User: The target is a DUF1488 family protein from Ramlibacter.

Target sequence: MERIEGPVHGHYLAAYTVASNEGHYGYAKICVRKPECVWETASAVFKVAAGPFNNEASALTRVIDKAAQELREASEWQVLWDFACP

Starting binder: DEEIYRFILEKLKKMEEKSPSALVAYLAAENIVEIFKKENLSLDEEFLEEIMSIFKKLSPKDLKRIEKILREVQ

Backbone model:
Amino acid sequence: MERIEGPVHGHYLAAYTVASNEGHYGYAKICVRKPECVWETASAVFKVAAGPFNNEASALTRVIDKAAQELREASEWQVLWDFACP
Amino acid sequence: DEEIYRFILEKLKKMEEKSPSALVAYLAAENIVEIFKKENLSLDEEFLEEIMSIFKKLSPKDLKRIEKILREVQ
């Protein structure tokens, strides 16, 4: 199960699920440009994971929410760096 | 150079108080690298260790990623 989400605080999310014997894991690649598909690697700079969950839909939604939350927190900290002397 | 080191450490100390995520730490490392490149500075091992101590609660995998980024300006 796959989804591309964005923009979220200047980034895009390429999310996918993986089934395991423990349930479904979600992965979200954080990309600096909108990827053409989830499996494109060129724009991904970070990966977030969540799981296991009972089904693919939950795994996908939860990992996207987690990545968006982390990006929101990171954007709040970016303000501190934006006040650095040029 | 002491002013830049103090500025960076002040920001990192504030960040440590709120237990930064791996993504927050990754972006902080990118900002530090940008500052060092702009100022034409090299990161010494002592300062690298101070920075890494701020993120010590992160997983070993995440710590290695952050360290790799910071070593770009050594």

Model: Every structure and binding outcome here comes from computation, not from measurement.

User: Would you expect the edits L23M and N31Q, in the binder's second helix, to destabilise the complex?

Model: Yes, it is likely destabilised. Both edits are conservative, and neither version has a reliable placement on the target, so contacts cannot explain the loss. The starting binder remains the parent sequence.

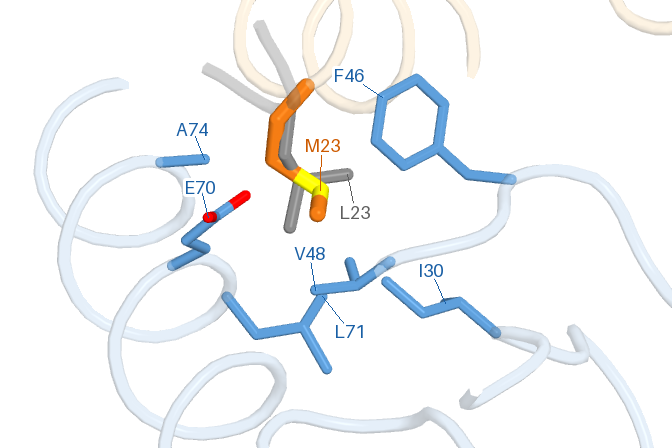
L23M, with the old side chain in gray, the new one in orange, and target residues including Ile30, Phe46 and Leu71 in blue. Dashes in these pictures mark polar contacts in a single prediction; the description keeps to bonds found in a majority of the models.

User: Does the L23E, Y26F variant gain or lose affinity compared with the parent sequence?

Model: It is predicted to lose affinity. The second helix acquires a negative charge and sheds a hydroxyl, but the binding mode is still too uncertain to say which matters. Neither edit is kept.

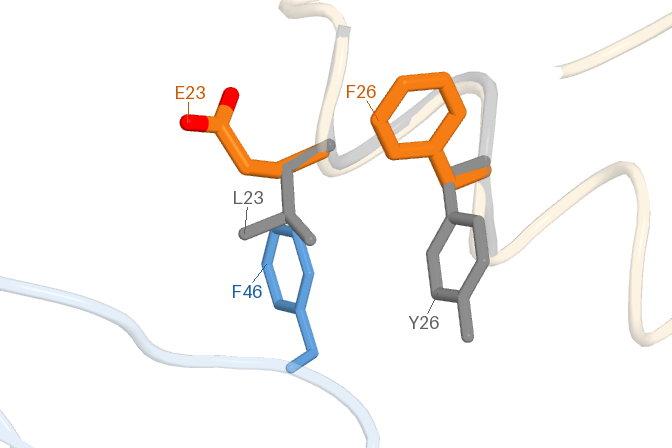
L23E and Y26F near target Phe46, with the old binder laid onto the new pose.

User: Is the A28W, I35V version a better binder?

Model: No, they are predicted to be about on par. A bulky indole and a trimmed aliphatic side chain on the second helix still yield no trustworthy pose, so the parent sequence stands.

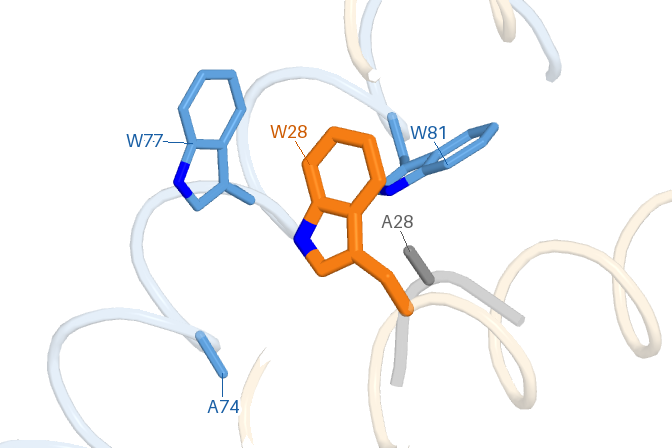
A28W with target Ala74, Trp77 and Trp81.

User: Would K11I, in the first helix, together with A28Y destabilise the complex?

Model: No, it is likely far more stable, and a well-defined pose emerges. Binder Ile11 rests against target Leu80 and Trp81, a greasy patch that plausibly suits it better than charged lysine. Binder Tyr28 lies against target Trp77 and Trp81 and hydrogen-bonds to the Trp77 backbone, which alanine's side chain cannot do. This trial cannot divide the credit, and both edits enter the parent sequence.

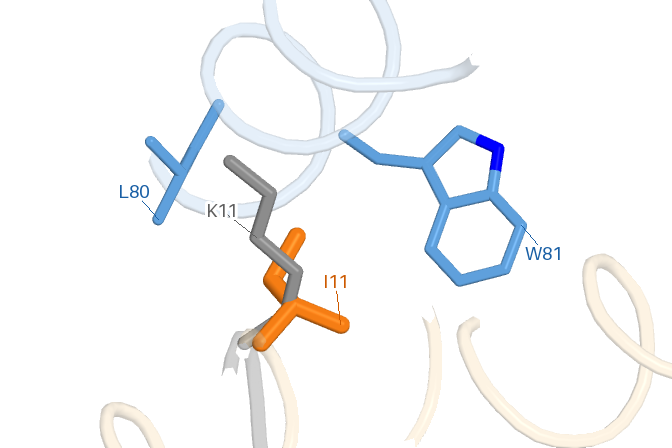
K11I with target Leu80 and Trp81.

User: What happens to affinity with I11R plus L58Q, in the third helix?

Model: Predicted affinity falls sharply. Binder Arg11 still touches target Trp81, but trades nonpolar contact with Leu80 for a hydrogen bond to its backbone. The binder's Glu3 and Phe7 also lose target Pro86, and its Met15 loses Trp77. Position 58 makes no lasting target contact either way, though glutamine could affect the fold. Both edits are dropped.

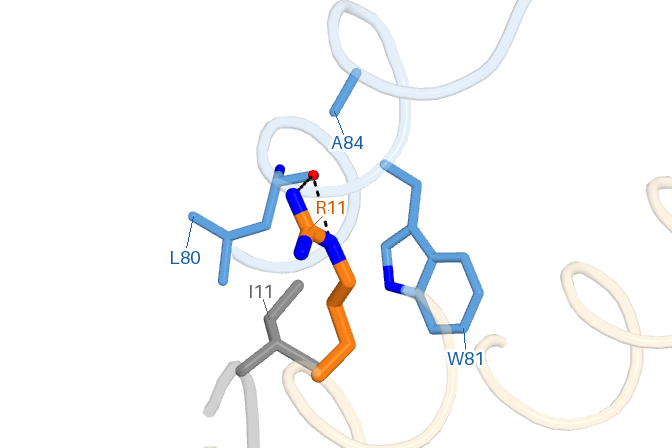
I11R with target Leu80, Trp81 and Ala84.

User: Does I11R with the loop edit S59P make a better binder than the parent sequence?

Model: No, a much poorer one is predicted. Binder Arg11 hydrogen-bonds to the backbone of target Trp81 and Ala84 and reaches Cys85, but leaves Leu80. Binder Ser21 loses its hydrogen bond to target Glu73, while neither serine nor proline at 59 steadily engages the target. The new polar bonds apparently fail to compensate, and the parent sequence stays.

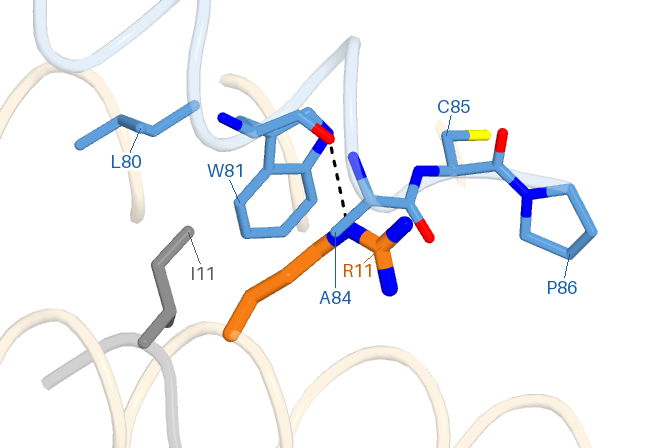
I11R with target Leu80, Trp81, Ala84 and Cys85.

User: Would you expect I11R with L27N to destabilise the complex?

Model: Yes, it is likely destabilised. Binder Arg11 again gives up target Leu80, bonding to the Trp81 backbone. On the second helix, Leu27 only grazes target Ala74, and Asn27 merely brushes Ala74 and Gln78. Binder Leu23 also loses target Ile30. Neither edit carries forward.

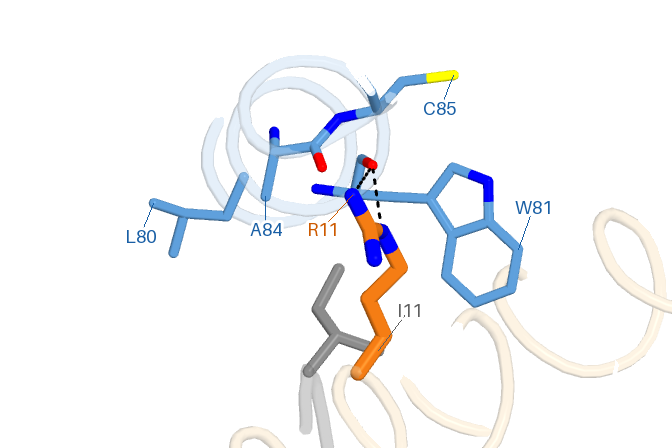
I11R with target Leu80, Trp81, Ala84 and Cys85.

User: Does D62I, in a binder loop, gain or lose affinity?

Model: It is predicted to gain affinity. Asp62 has no steady partner, whereas Ile62 settles against Phe46 on a target strand, an aromatic ring that binder Arg65 stops touching. A branched hydrocarbon probably covers that ring better than a carboxylate can. Binder Pro20 also picks up target Trp77, and Ser21 adds a backbone hydrogen bond with target Glu73. D62I joins the parent sequence.

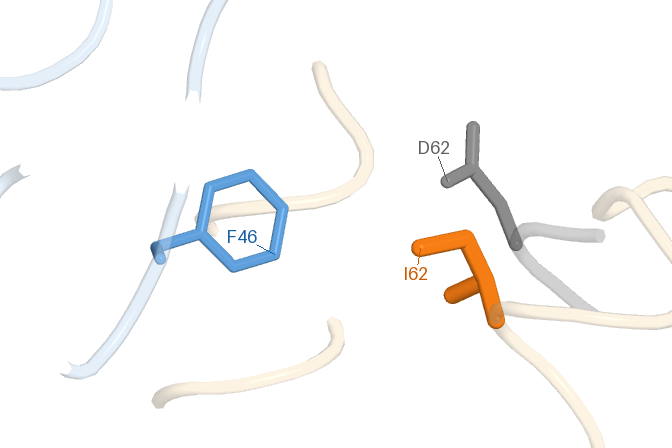
D62I with target Phe46.

User: Is the Y26V, Y28T version a better binder?

Model: No, it is predicted to be poorer. Binder Tyr26 spans target Val45 and Phe46, while valine reaches only Phe46. Binder Thr28 keeps target Trp81 but loses both the contact and the hydrogen bond with Trp77. The smaller side chains seem too short, though their effects cannot be separated here. Both tyrosines stay.

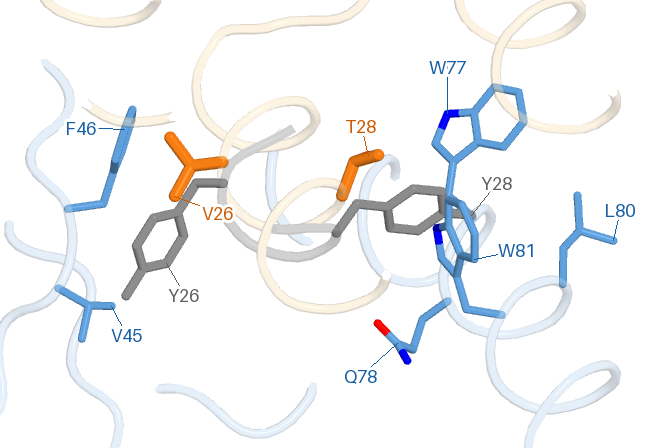
Y28T and Y26V with target Val45, Phe46, Trp77 and Trp81.

User: Would V24E with R65S destabilise the complex?

Model: Yes, likely severely, and the pose becomes unreliable. In the parent sequence, Val24 nestles among target Glu73, Ala74 and Trp77, so glutamate would bring a negative charge into a snug site beside another acid. Arg65, in the binder's fourth helix, hydrogen-bonds to the backbone of target Val45, which serine may be too short to reach. Either could be responsible, and both are discarded.

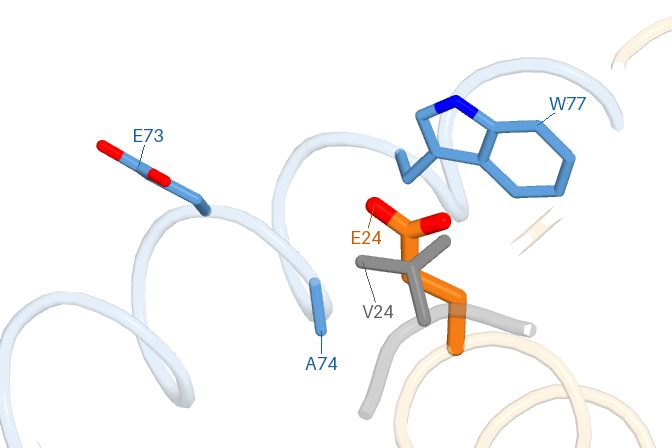
V24E with target Glu73, Ala74 and Trp77.

User: How does affinity respond to F7V with Y26M?

Model: The variant is predicted to lose affinity. Phe7, on the binder's first helix, covers target Trp81, Ala84, Cys85 and Pro86, of which valine retains only Ala84. Binder Met26 keeps target Phe46 but misses Val45, as valine does at that position. Broad rings may suit both sites, though neither edit is tested alone. The parent sequence is unchanged.

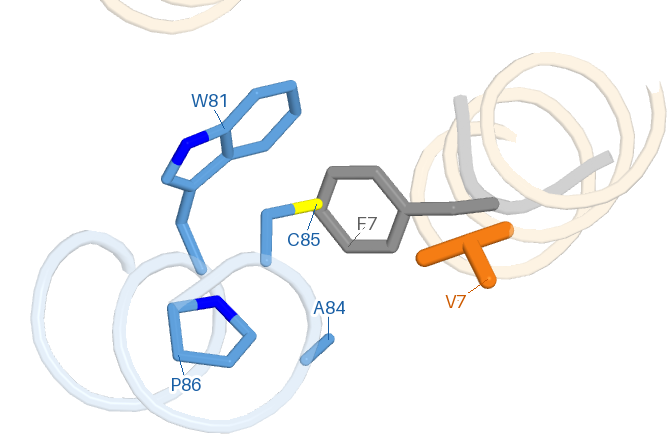
F7V with target Trp81, Ala84, Cys85 and Pro86.

User: Do E3S and K18H, both in the first helix, make a better binder?

Model: Yes, this is predicted to be the better binder. Binder Glu3 leans on target Pro86, which Ser3 only skims, and binder His18 meets target Trp77 just as Lys18 does. An imidazole may sit well against the indole, but the contacts do not explain the gain or show which edit provides it. Both enter the parent sequence.

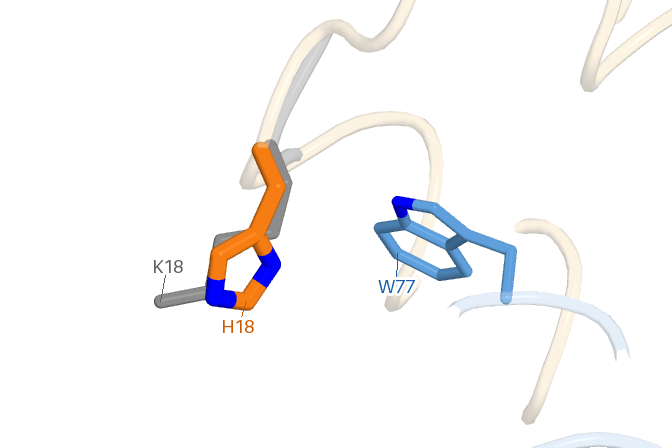
K18H with target Trp77.

User: Would you expect S19T to destabilise the complex?

Model: No, stability likely stays about the same. Position 19 lies in the loop between the binder's first two helices, and neither residue holds a contact with the target, so the extra methyl probably has little to act on. Ser19 stays.

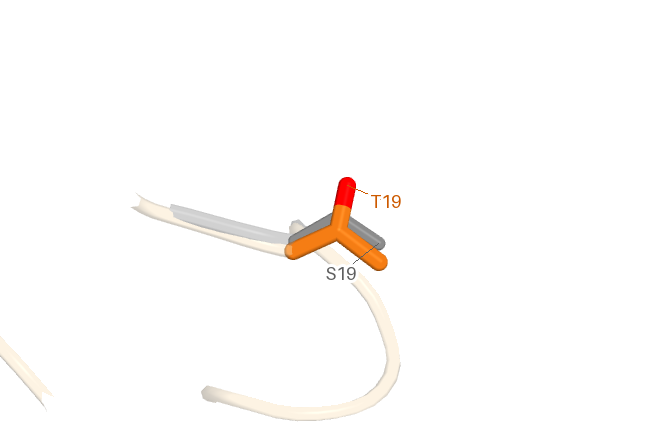
S19T, with no target residue close enough to be drawn.

User: Does combining I11R with S19T gain or lose affinity?

Model: A large loss is predicted. Binder Arg11 bonds to the backbone of target Trp81 but abandons Leu80, and binder Ser21 loses target Glu70 and its backbone hydrogen bond with Glu73. Thr19 still has no steady partner. Since S19T alone is about neutral, arginine is the likely cause. Neither edit is kept.

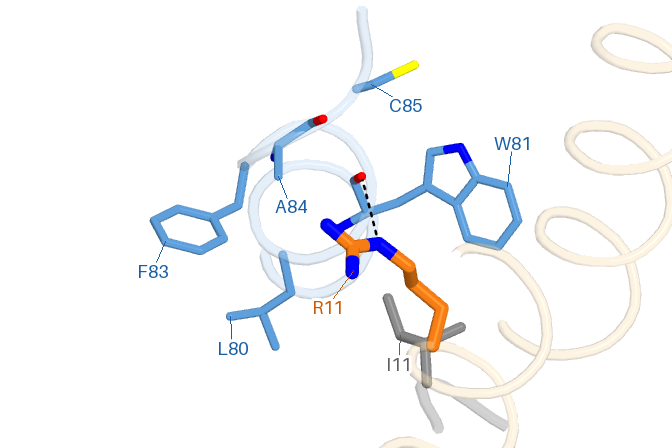
I11R with target Leu80, Trp81, Phe83 and Ala84.

User: Is Y28T by itself a better binder than the parent sequence?

Model: No, it is predicted to be poorer. Binder Thr28 touches target Trp81 but loses tyrosine's contact and hydrogen bond with Trp77. The binder's Ile8, Ile11 and Leu12 pick up tryptophan contacts, while its Phe7 slips off target Trp81, Cys85 and Pro86. This suggests that Tyr28 both fills the space by the tryptophans and helps position the first helix. It is retained.

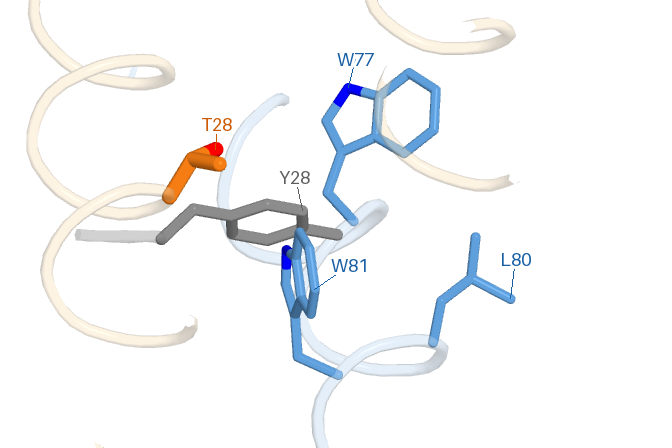
Y28T with target Trp77, Leu80 and Trp81.

User: Would I11R alone destabilise the complex?

Model: Yes, it is likely greatly destabilised. Binder Arg11 touches target Trp81 and Ala84 and bonds to the Trp81 backbone, yet loses the nonpolar contact with Leu80. Binder Ser21 also lets go of target Glu70 and Glu73. With no other edit involved, the loss belongs to arginine, probably because a long, charged side chain fits this hydrophobic patch poorly. Ile11 stays.

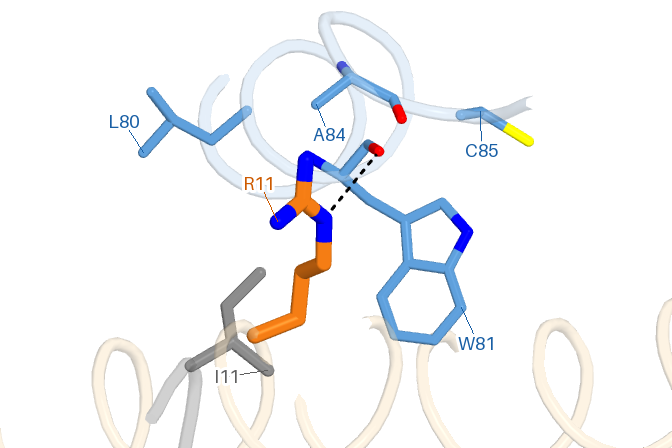
I11R with target Leu80, Trp81, Ala84 and Cys85.

User: Does the I11R, M15I variant gain or lose affinity?

Model: It is predicted to lose a great deal, and no dependable pose remains. In the parent sequence, Ile11 covers target Leu80 and Trp81, and Met15, a helical turn along, lies against target Trp77. A shorter, branched isoleucine at 15 might compound the damage, but arginine alone already brings a large predicted loss. Both edits are dropped.

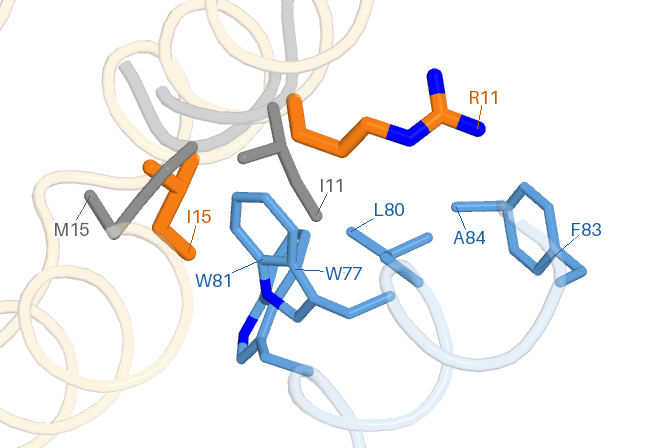
I11R and M15I with target Trp77, Leu80 and Trp81.

User: Which design comes out best overall?

Model: The one carrying E3S, K11I, K18H, A28Y and D62I. It is predicted to bind far better than the starting binder, with a confidently modelled interface.

Final sequence: DESIYRFILEILKKMEEHSPSALVAYLYAENIVEIFKKENLSLDEEFLEEIMSIFKKLSPKILKRIEKILREVQ

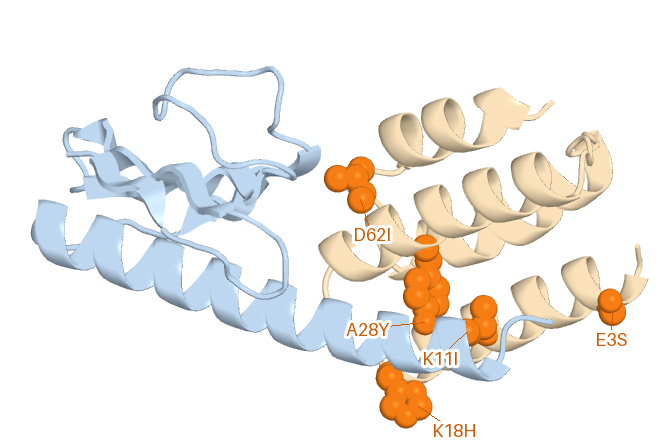
The whole final complex, with the target in pale blue, the binder in pale orange and the side chains that differ from the start as orange spheres.

User: What does this target want from a binder?

Model: The predictions favor hydrophobic cover for the target's helical Trp77, Leu80 and Trp81. The best-supported choices are a branched aliphatic side chain at binder position 11, as in isoleucine, and a tyrosine at 28, which spans both tryptophans and bonds to the backbone. The binder's Phe7, Met15, His18 and Ile32 surround them, with Phe7 extending to target Pro86.

A second patch, target Val45 and Phe46, favors nonpolar isoleucine at binder position 62 and, less certainly, an aromatic ring at 26. Between the patches, the binder's Leu23 and Val24 fit against the target helix around Ala74. Hydrogen bonds link binder Ser21 to target Glu73, binder Asn31 to target Gln78, and binder Arg65 to the target's Val45 backbone.

The predictions argue against arginine at binder position 11, even when it adds hydrogen bonds, and against shrinking Tyr28 to threonine. On evidence from paired edits only, they also discourage acids at 23 or 24 and smaller side chains at 7, 26 or 65.